Mutating a minibinder against a DUF695 domain-containing protein

The target is a DUF695 domain-containing protein from Bacteroidales: MRLSDVWFTALSENESGQMITVYGRDELNEFTESGKFKERVEITWKYEGDGRGLPSDDLGEKMEAVEEALRKAMEKKDKLAILTGVYTGGGEKVWVFYTRTVRVFGERLNEALAPFELLPISIYTEMDPDWEEYKDMYEMKEWAVD

The starting design is an 83-residue minibinder: SKKKNLYVLGYKVEDDEEIEKIFEEAKELLESAQEKVDNGEDTDEVKKLIDEAQKLFDKIFDIAEERGNYKGELVFFPIVIEN

The two are predicted to dock like this:
């Protein structure tokens, strides 16, 4: 299975009317249909946003370094997990992964984040064998921006 | 010498009374491990407590995998160690 690096960007709003930027991964049909990635993991980083609820440039660079470390750990070796979407706004960033197993995901996450200080993240897990979150997010592609 | 953190991976599941009991037991073992480290006690006893907590978290993963329809949270427990 070849993992796509094709993404779209969409704009959405939370219930408070704050802008949410959605980076959604495209061309994942082989993974969604494989039946191997049944567990969704949401990594949430809450921060003090600017006047529009966005991270500062310095915080954004740190978040990009963490994202790169996560993708390398989860996708490069054996595709333990697939990053499917990234939500930013309203004072939080959320990385959404679909994983083969939460247990191994947790072990690898611990290893991947070891070079960083303790990050202010929470890590939510839910069974999602039909990729319902991804399908709902993917509908935003109709509203994608360049 | 300096301080550093060892992070023990834990897992908890929403609204599951059996898992909640196991989680609290594992957490108490880690709290005891930290107290022993703070008191300068034998590292073998600290390792034993950490190993026992890890086995309890492994049991939580086993139960969750068997049940198959659950919501959870991965939790990292720091143990502060001086070298």
């Amino acid at each position: 299975m070849r993992l796509s690096d094709v993404w779209f960007t969409a704009l959405s709003e939370n219930e408070s009317g704050q802008m949410i930027t959605v980076y959604g991964r495209d061309e994942l049909n082989e993974f969604t249909e494989s039946g191997k990635f049944k567990e969704r993991v949401e990594i949430t980083w809450k921060y003090e946003g600017d006047g529009r609820g966005l991270p500062s440039d310095d915080l954004g660079e740190k978040m990009e370094a963490v994202e790169e470390a996560l993708r390398k750990a989860m996708e490069k070796k054996d595709k333990l997990a697939i990053l499917t979407g990234v939500y930013t706004g309203g004072g939080e960033k959320v990385w959404v992964f679909y994983t083969r197993t939460v247990r191994v995901f947790g072990e690898r996450l611990n290893e991947a984040l070891a070079p960083f200080e303790l990050l202010p993240i929470s890590i939510y897990t839910e069974m999602d064998p039909d990729w319902e979150e991804y399908k709902d997010m993917y509908e935003m592609k109709e509203w994608a921006v360049d | 010498s300096k301080k550093k953190n060892l992070y023990v991976l834990g897992y908890k599941v929403e609204d599951d009374e059996e898992i909640e009991k196991i989680f609290e037991e594992a957490k108490e073992l880690l709290e005891s491990a930290q107290e022993k480290v703070d008191n300068g006690e034998d590292t073998d006893e600290v390792k034993k407590l950490i190993d026992e907590a890890q086995k309890l978290f492994d049991k939580i993963f086993d139960i969750a995998e068997e049940r198959g329809n659950y919501k959870g949270e991965l939790v990292f427990f720091p143990i502060v160690i001086e070298n």

All structures and binding outcomes here are computed predictions, not measurements.

The binder's second strand pairs with a target strand, through backbone hydrogen bonds from Leu74 to the target's Ile123 and from Gly72 to its Thr125. The binder's Leu9, Tyr11, Phe61, Leu74 and Phe76 lie against the adjoining target helix, which includes Val102, Gly106 and Asn110. From the binder's second helix, Asp58, Asp62 and Glu65 form salt bridges with the target's Arg103.

Each round mutates the incumbent, the best design so far, and a variant replaces it only if predicted to bind better. Mutated residues are always the binder's, and any residue numbered above 100 is the target's.

Round 1. We put threonine in place of Glu65, lysine in place of Gly68 and methionine in place of Leu74. Glu65 pairs with Arg103, Gly68 grazes Met127, and Leu74 sits among Val102, Gly106, Ile123 and Thr125. If these mutations are made, predicted binding is poorer. Thr65 and Lys68 find no lasting partner, Met74 loses Thr125, and the binder's Tyr70 loses its backbone bond to Met127. The missing salt bridge and weaker strand pairing may both contribute.

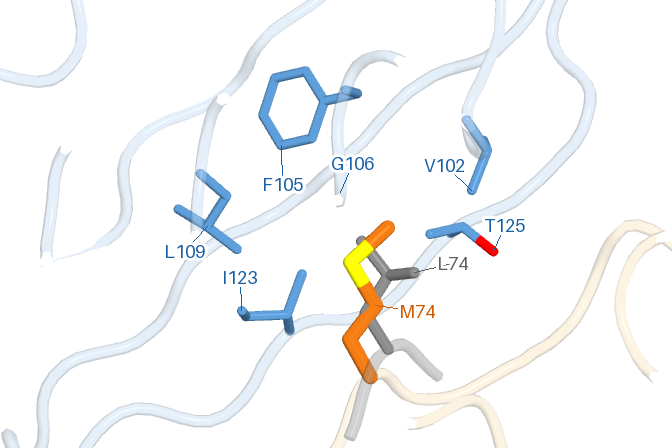
Methionine in place of Leu74 near the target's Val102, Ile123 and Thr125, with the old side chain gray, the new one orange and target residues blue. Only one of the repeated predictions is pictured each time, with dashes for its possible hydrogen bonds; the text counts only contacts that most of the models share.

Round 2. Next come tyrosine in place of Lys71, alanine in place of Gly72 and leucine in place of Phe76. Lys71 lies against Tyr124 and Glu126, Gly72 bonds to Thr125, and Phe76 touches Leu109, Asn110 and Ile123. On a quick computational pass, the set seems to hurt binding badly. The binder shifts: Ala72 keeps its bonds, but Tyr71 loses Glu126 and Leu76 reaches only Leu118. Leucine may be too small to fill the ring's place.

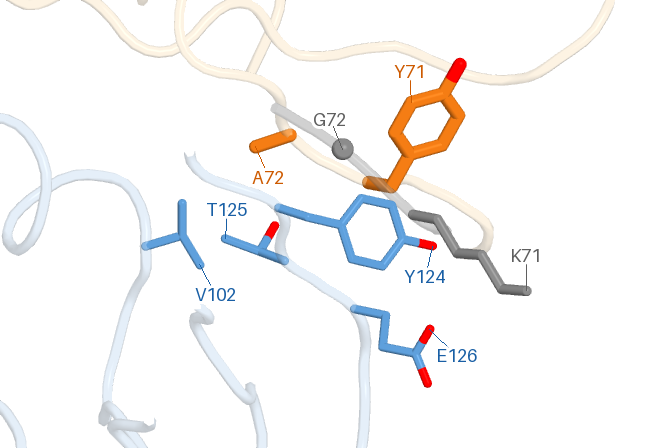
Alanine in place of Gly72 and tyrosine in place of Lys71, with the target's Tyr124, Thr125 and Glu126.

Round 3. We try serine in place of Tyr11, glutamate in place of Lys48 and tryptophan in place of Phe76. Tyr11 touches Val102 and hydrogen-bonds to Thr125, Lys48 has no regular partner, and Phe76 lies between the target's helix and strand. In simulations, this variant is predicted to bind far less favorably than the incumbent. No reliable placement emerges, so new contacts cannot be read. Serine may leave a gap, while tryptophan may crowd its site.

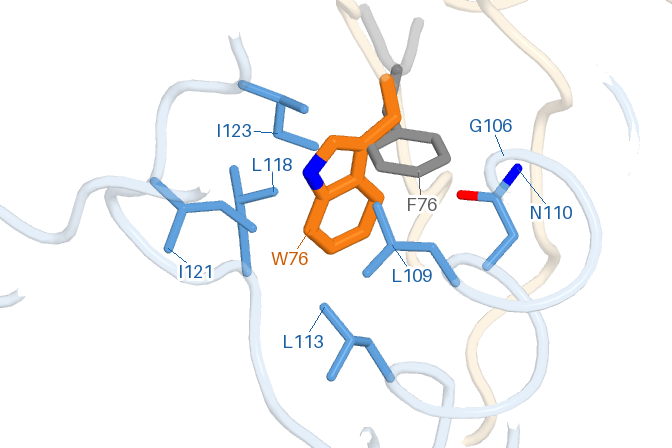
Tryptophan in place of Phe76, with the target's Leu109, Asn110 and Ile123.

Round 4. Here alanine goes in place of Tyr11, which spans Val102 and Thr125, and glycine in place of Asp58, a partner of Arg103. Once both are in, the binder is predicted to bind much more loosely. Its position is uncertain. Alanine plausibly uncovers the surface the ring shields, and glycine removes a charge and can destabilize a helix.

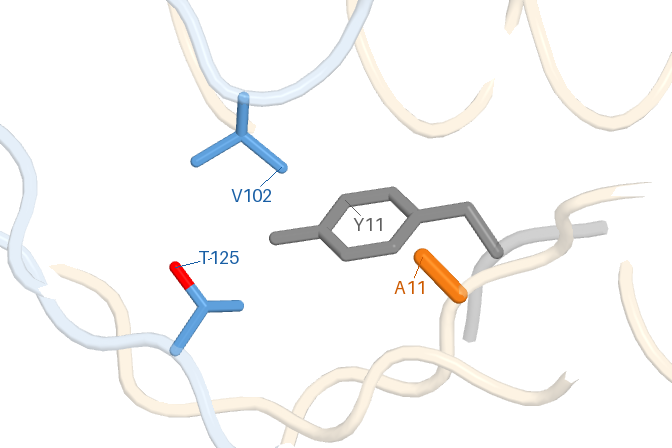
Alanine in place of Tyr11, with the target's Val102 and Thr125.

Round 5. We put leucine in place of both Asp62 and Glu65, which pair with Arg103, and asparagine in place of Phe76, which touches Leu109 and Ile123. Judged against the incumbent, the modelled hold is far looser. There is no dependable model of the complex, but the chemistry looks mismatched: greasy side chains face a charge, and a polar one faces a greasy patch.

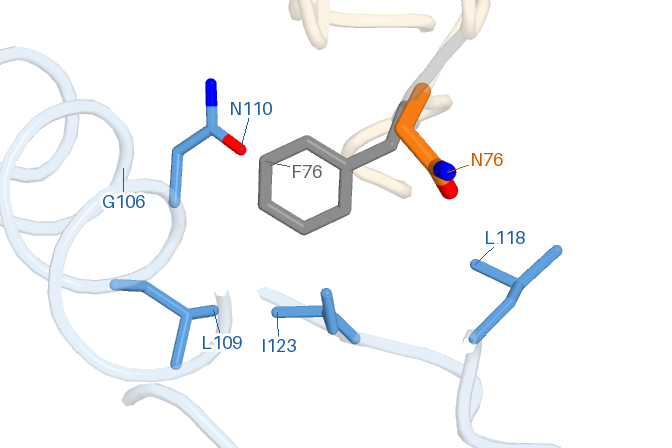
Asparagine in place of Phe76, overlaid on the earlier design's pose, with the target's Leu109, Asn110 and Ile123.

Round 6. This round has serine in place of Leu9, tyrosine in place of Leu74 and asparagine in place of Phe76. Leu9 rests against Gly106 and Glu107, while Leu74 and Phe76 flank Ile123. Introduce these and you get a steep decline in predicted binding. The variant finds no convincing seat. Serine and asparagine probably give up nonpolar contact, and tyrosine may be too bulky.

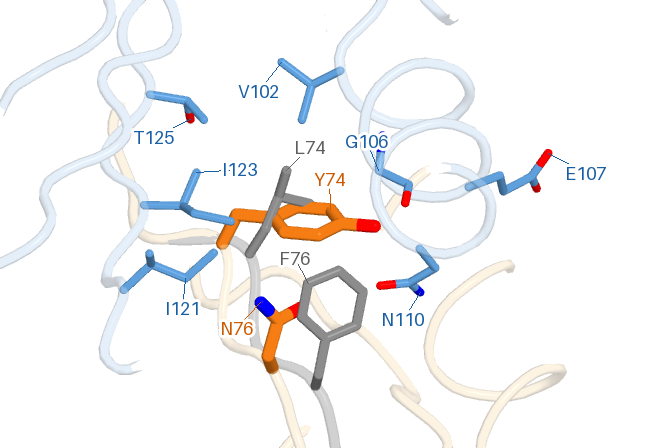
Tyrosine in place of Leu74 and asparagine in place of Phe76, with the target's Val102, Gly106, Asn110 and Ile123.

Round 7. We try arginine in place of Leu9, asparagine in place of Asp62 and glutamine in place of Leu74. Both leucines cover Gly106, and Asp62 pairs with Arg103. With these mutations, computed binding is much poorer. No arrangement can be trusted. Glycine leaves a flat spot on the target helix that suits nonpolar cover, and burying polar groups there is probably costly.

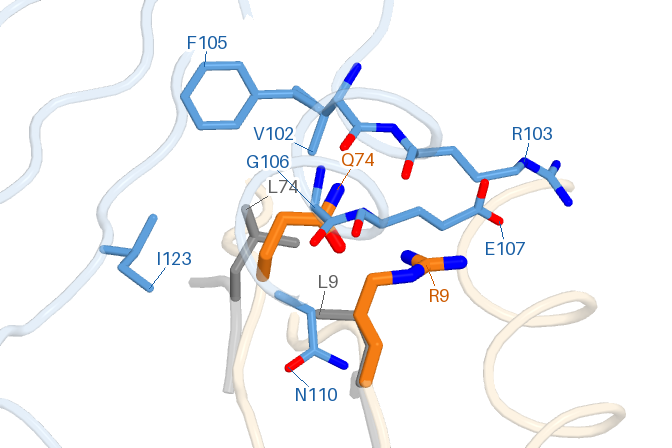
Glutamine in place of Leu74 and arginine in place of Leu9, overlaid on the earlier design's pose, with the target's Gly106, Glu107 and Ile123.

Round 8. Next are arginine in place of Tyr11, asparagine in place of Asp58 and arginine in place of Glu65. Tyr11 contacts Val102 and Thr125, and both acids engage Arg103. A quick prediction suggests the set hurts binding severely. The docking is unresolved. Replacing negative charges with neutral and positive groups could turn attraction to Arg103 into repulsion, and the ring at position 11 is gone too.

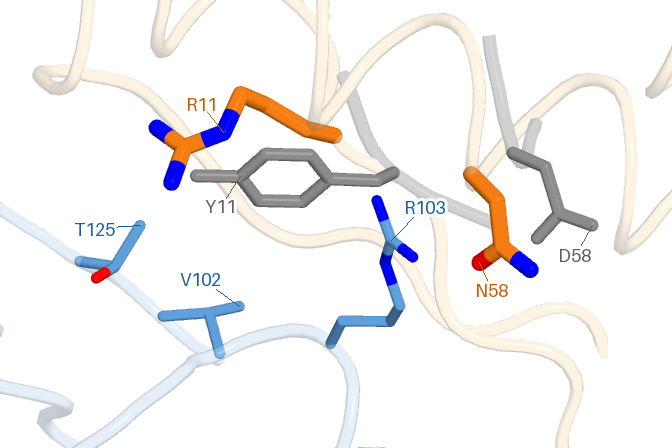
Arginine in place of Tyr11 and asparagine in place of Asp58, with the target's Val102, Arg103 and Thr125.

Round 9. We put phenylalanine in place of Tyr7 and isoleucine in place of Leu74. Tyr7 touches Leu118 and makes a backbone hydrogen bond to Asn110, while Leu74 pairs with Ile123. In the simulated complex, the variant is predicted to bind less favorably than the incumbent. It sits differently, with Phe7 against Leu109, Leu113, Ile121 and Ile123, and Ile74 touching only Val102. The new nonpolar contacts apparently fail to repay the lost strand pairing at Ile123.

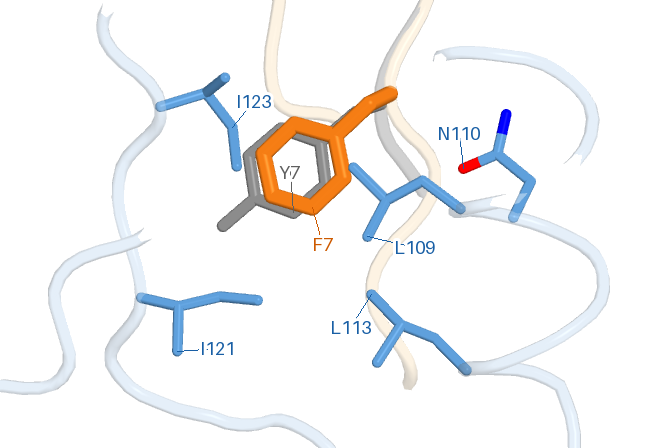
Phenylalanine in place of Tyr7, with the old binder overlaid on the new pose, near the target's Leu109, Leu113, Ile121 and Ile123.

Round 10. Here glutamine goes in place of Asn5, which has no lasting target contact, and lysine in place of Tyr7, the neighbor of Asn110 and Leu118. Once both are in, the binder is expected to bind more tightly, and this variant becomes the incumbent. Lys7 keeps the bond to Asn110 and adds one to the backbone of Leu113. The binder's Gln5 brushes Leu118, and its Pro78 now rests there. Lysine's amine may suit the exposed carbonyls at the end of the target helix, though neither mutation is tested alone.

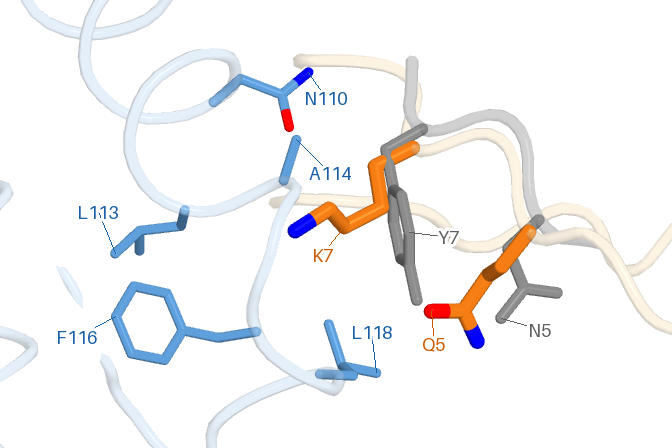
Lysine in place of Tyr7 and glutamine in place of Asn5, with the target's Asn110, Leu113, Phe116 and Leu118.

Round 11. We try methionine in place of Phe61, leucine in place of Glu65 and methionine in place of Leu74. Phe61 covers Val102 and Arg103, Glu65 pairs with Arg103, and Leu74 lies between the target's helix and strand. Against the incumbent, the predicted hold is looser. Met74 adds Phe105, but Met61 loses Val102 and Leu65 merely skims the target's Glu39. Losing the ring and Glu65's salt bridge may outweigh the gains.

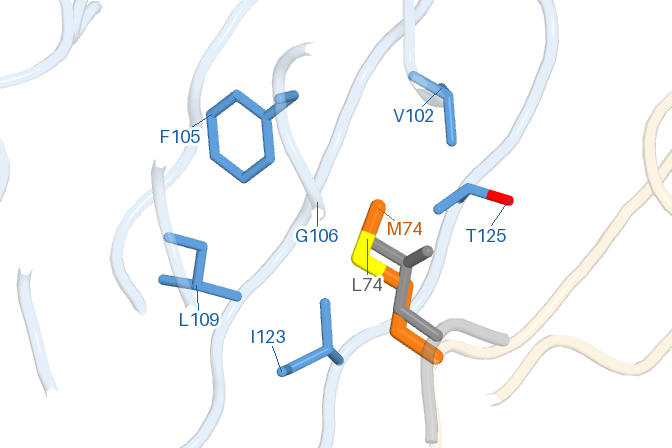
Methionine in place of Leu74, with the target's Val102, Phe105, Gly106 and Ile123.

Round 12. This round puts glutamate in place of both Asp58, now only lightly touching Arg103, and Phe61, which covers Val102 and Arg103. Introduce the pair and the result is a sharp drop in computed binding. The complex cannot be modelled reliably. Extra negative charge might seem to suit Arg103, but Val102 probably needs a nonpolar neighbor.

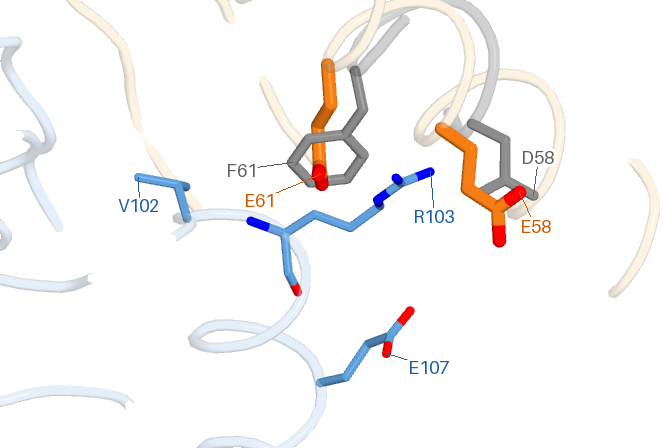
Glutamate in place of both Phe61 and Asp58, with the target's Val102, Arg103 and Glu107.

Round 13. We put glutamate in place of Gln5, serine in place of Tyr11 and leucine in place of Tyr70. Gln5 brushes Leu118, Tyr11 contacts Val102 and Thr125, and Tyr70 hydrogen-bonds to the target's Glu39 and Met127. If these are made, binding is predicted to be far poorer. Glu5 and Ser11 make no persistent contact. Leu70 touches the target's Glu39, Val102 and Met127 and bonds to Thr125 through the backbone, but lacks tyrosine's hydrogen bonds. Removing both rings probably undermines this end of the interface.

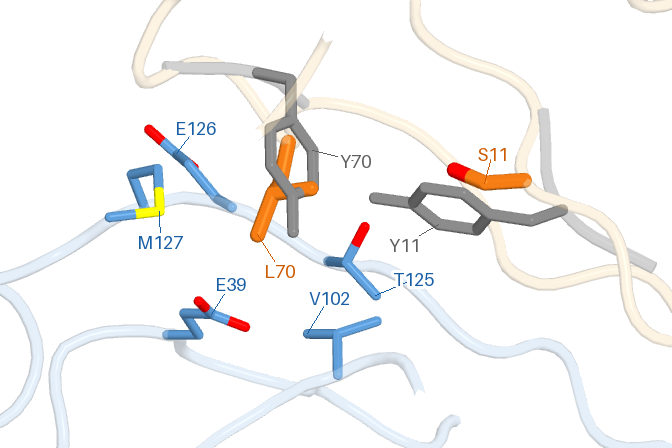
Leucine in place of Tyr70 and serine in place of Tyr11, with the target's Glu39, Val102, Thr125 and Met127.

Round 14. Next come phenylalanine in place of Gly68, isoleucine in place of Gly72 and asparagine in place of Phe76. Gly68 grazes Met127, Gly72 pairs with Thr125, and Phe76 sits beside Ile123. On a quick computed look, these seem very harmful to binding. No credible placement results. Isoleucine may push the paired strands apart, and asparagine again removes a nonpolar ring.

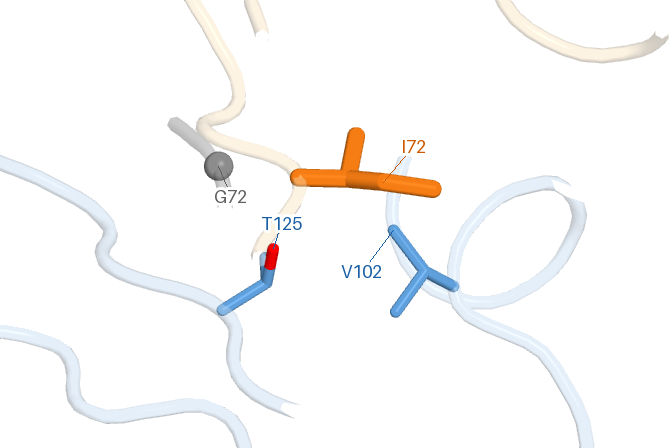
Isoleucine in place of Gly72, overlaid on the earlier design's pose, with the target's Val102 and Thr125.

Round 15. We try proline in place of Gly72, which bonds to Thr125, and phenylalanine in place of Pro78, which rests against Leu118. From simulations, the variant is expected to bind much less favorably than the incumbent. Where it sits is unclear. Proline has no backbone NH to donate and probably breaks the strand pairing, leaving the effect of Phe78 unknown.

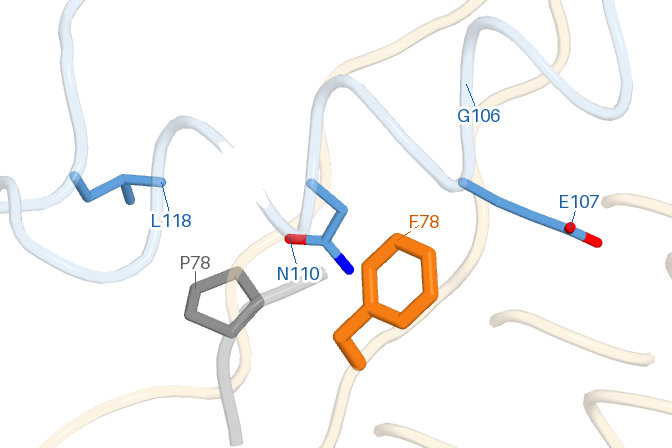
Phenylalanine in place of Pro78, overlaid on the earlier design's pose, with the target's Asn110 and Leu118.

Round 16. Here tyrosine goes in place of both Asp62 and Asn69, and glutamine in place of Tyr70. Asp62 pairs with Arg103, Asn69 skims Met127, and Tyr70 links the target's Glu39 and Met127. With all of these in, the binder is predicted to bind far more loosely. Its orientation is unsettled. Losing both a salt bridge and the ring against Met127 is a plausible cause.

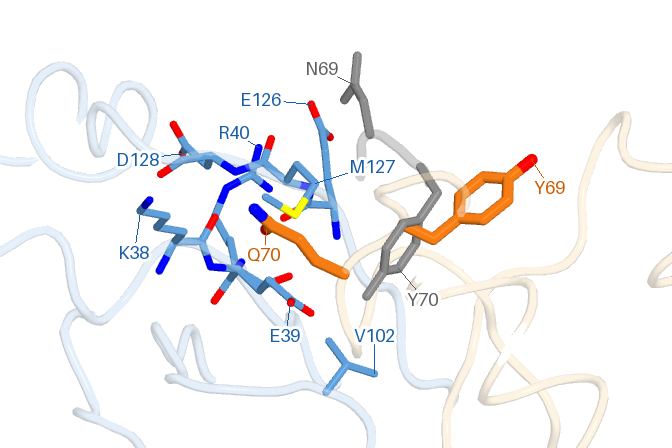
Glutamine in place of Tyr70 and tyrosine in place of Asn69, overlaid on the earlier design's pose, with the target's Glu39, Glu126 and Met127.

Round 17. We put leucine in place of both Lys47 and Gln54, neither in regular contact with the target, and tyrosine in place of Phe61, which covers Val102 and Arg103. Judged against the incumbent, the modelled hold is firmer, so these mutations carry forward. Tyr61 keeps the same partners, and the leucines stay off the interface. The binder's Lys7 gains Leu118 and a bond to the backbone of Phe116, while its Leu9 trades Glu107 for Asn110. The fit may be subtly better, but the contacts do not show which mutation is responsible.

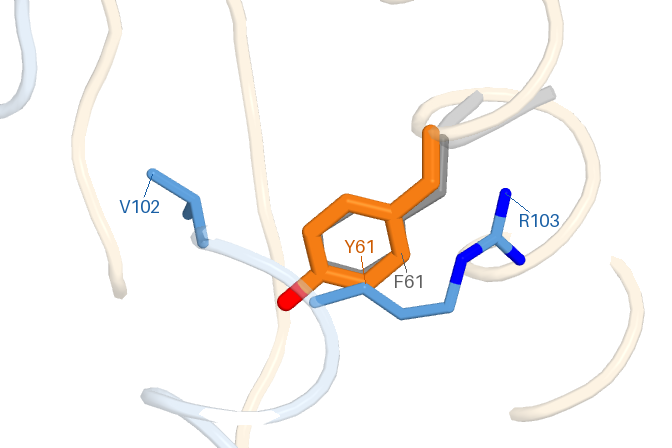
Tyrosine in place of Phe61, with the target's Val102 and Arg103.

Round 18. We try phenylalanine in place of Tyr11, which touches Val102 and hydrogen-bonds to Thr125, and valine in place of Thr43, which has no regular partner. Introduce these and you get essentially no shift in predicted binding, so the incumbent stays. Phe11 contacts Val102 and Thr125 only lightly, Val43 stays clear, and the binder's Leu74 loses Gly106. Given the serine, alanine and arginine variants, the ring seems to matter more than its hydroxyl.

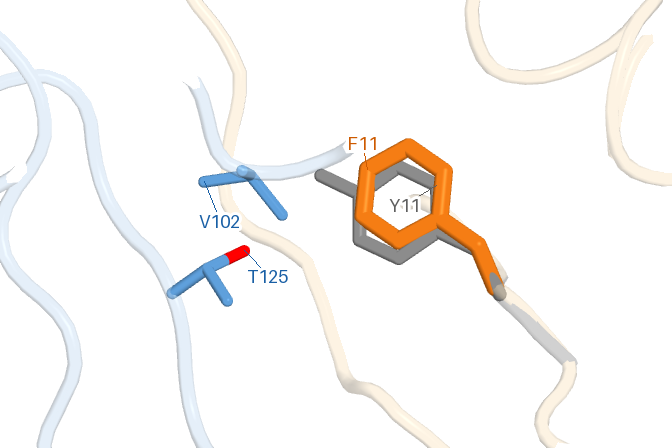
Phenylalanine in place of Tyr11, with the target's Val102 and Thr125.

The best design comes from round 17, carrying Gln5, Lys7, Leu47, Leu54 and Tyr61. It is predicted to bind better than the start, through a confidently modelled interface: SKKKQLKVLGYKVEDDEEIEKIFEEAKELLESAQEKVDNGEDTDEVLKLIDEALKLFDKIYDIAEERGNYKGELVFFPIVIEN

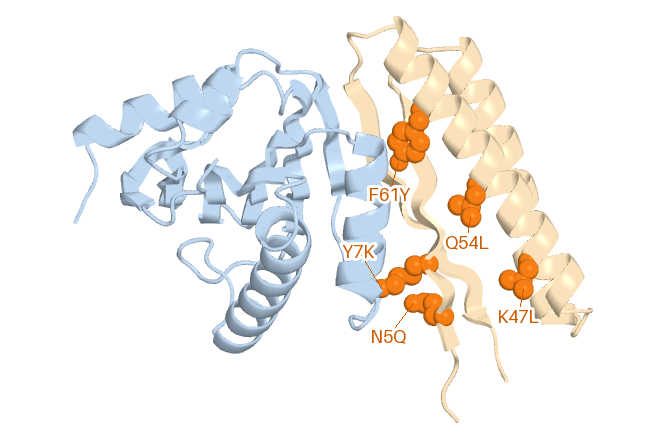
The final complex, with the target pale blue, the binder pale orange and side chains that differ from the start as orange spheres.

Since mutations always come in groups, preferences at single positions are inferences. The predictions favor a binder strand paired with the target's Ile123 and Thr125, with glycine at binder position 72, leucines at 9 and 74 covering Gly106, and phenylalanine at 76 against Leu109 and Ile123. They favor aromatic rings at 11 and 61 beside Val102, tyrosine at 70 toward the target's Glu39 and Met127, and acids at 58, 62 and 65 around Arg103. Lysine at 7 appears to suit the backbone of Leu113 and Phe116. They argue against bulk or proline at 72, small or polar side chains in the nonpolar center, resizing Phe76, and stripping negative charge from around Arg103.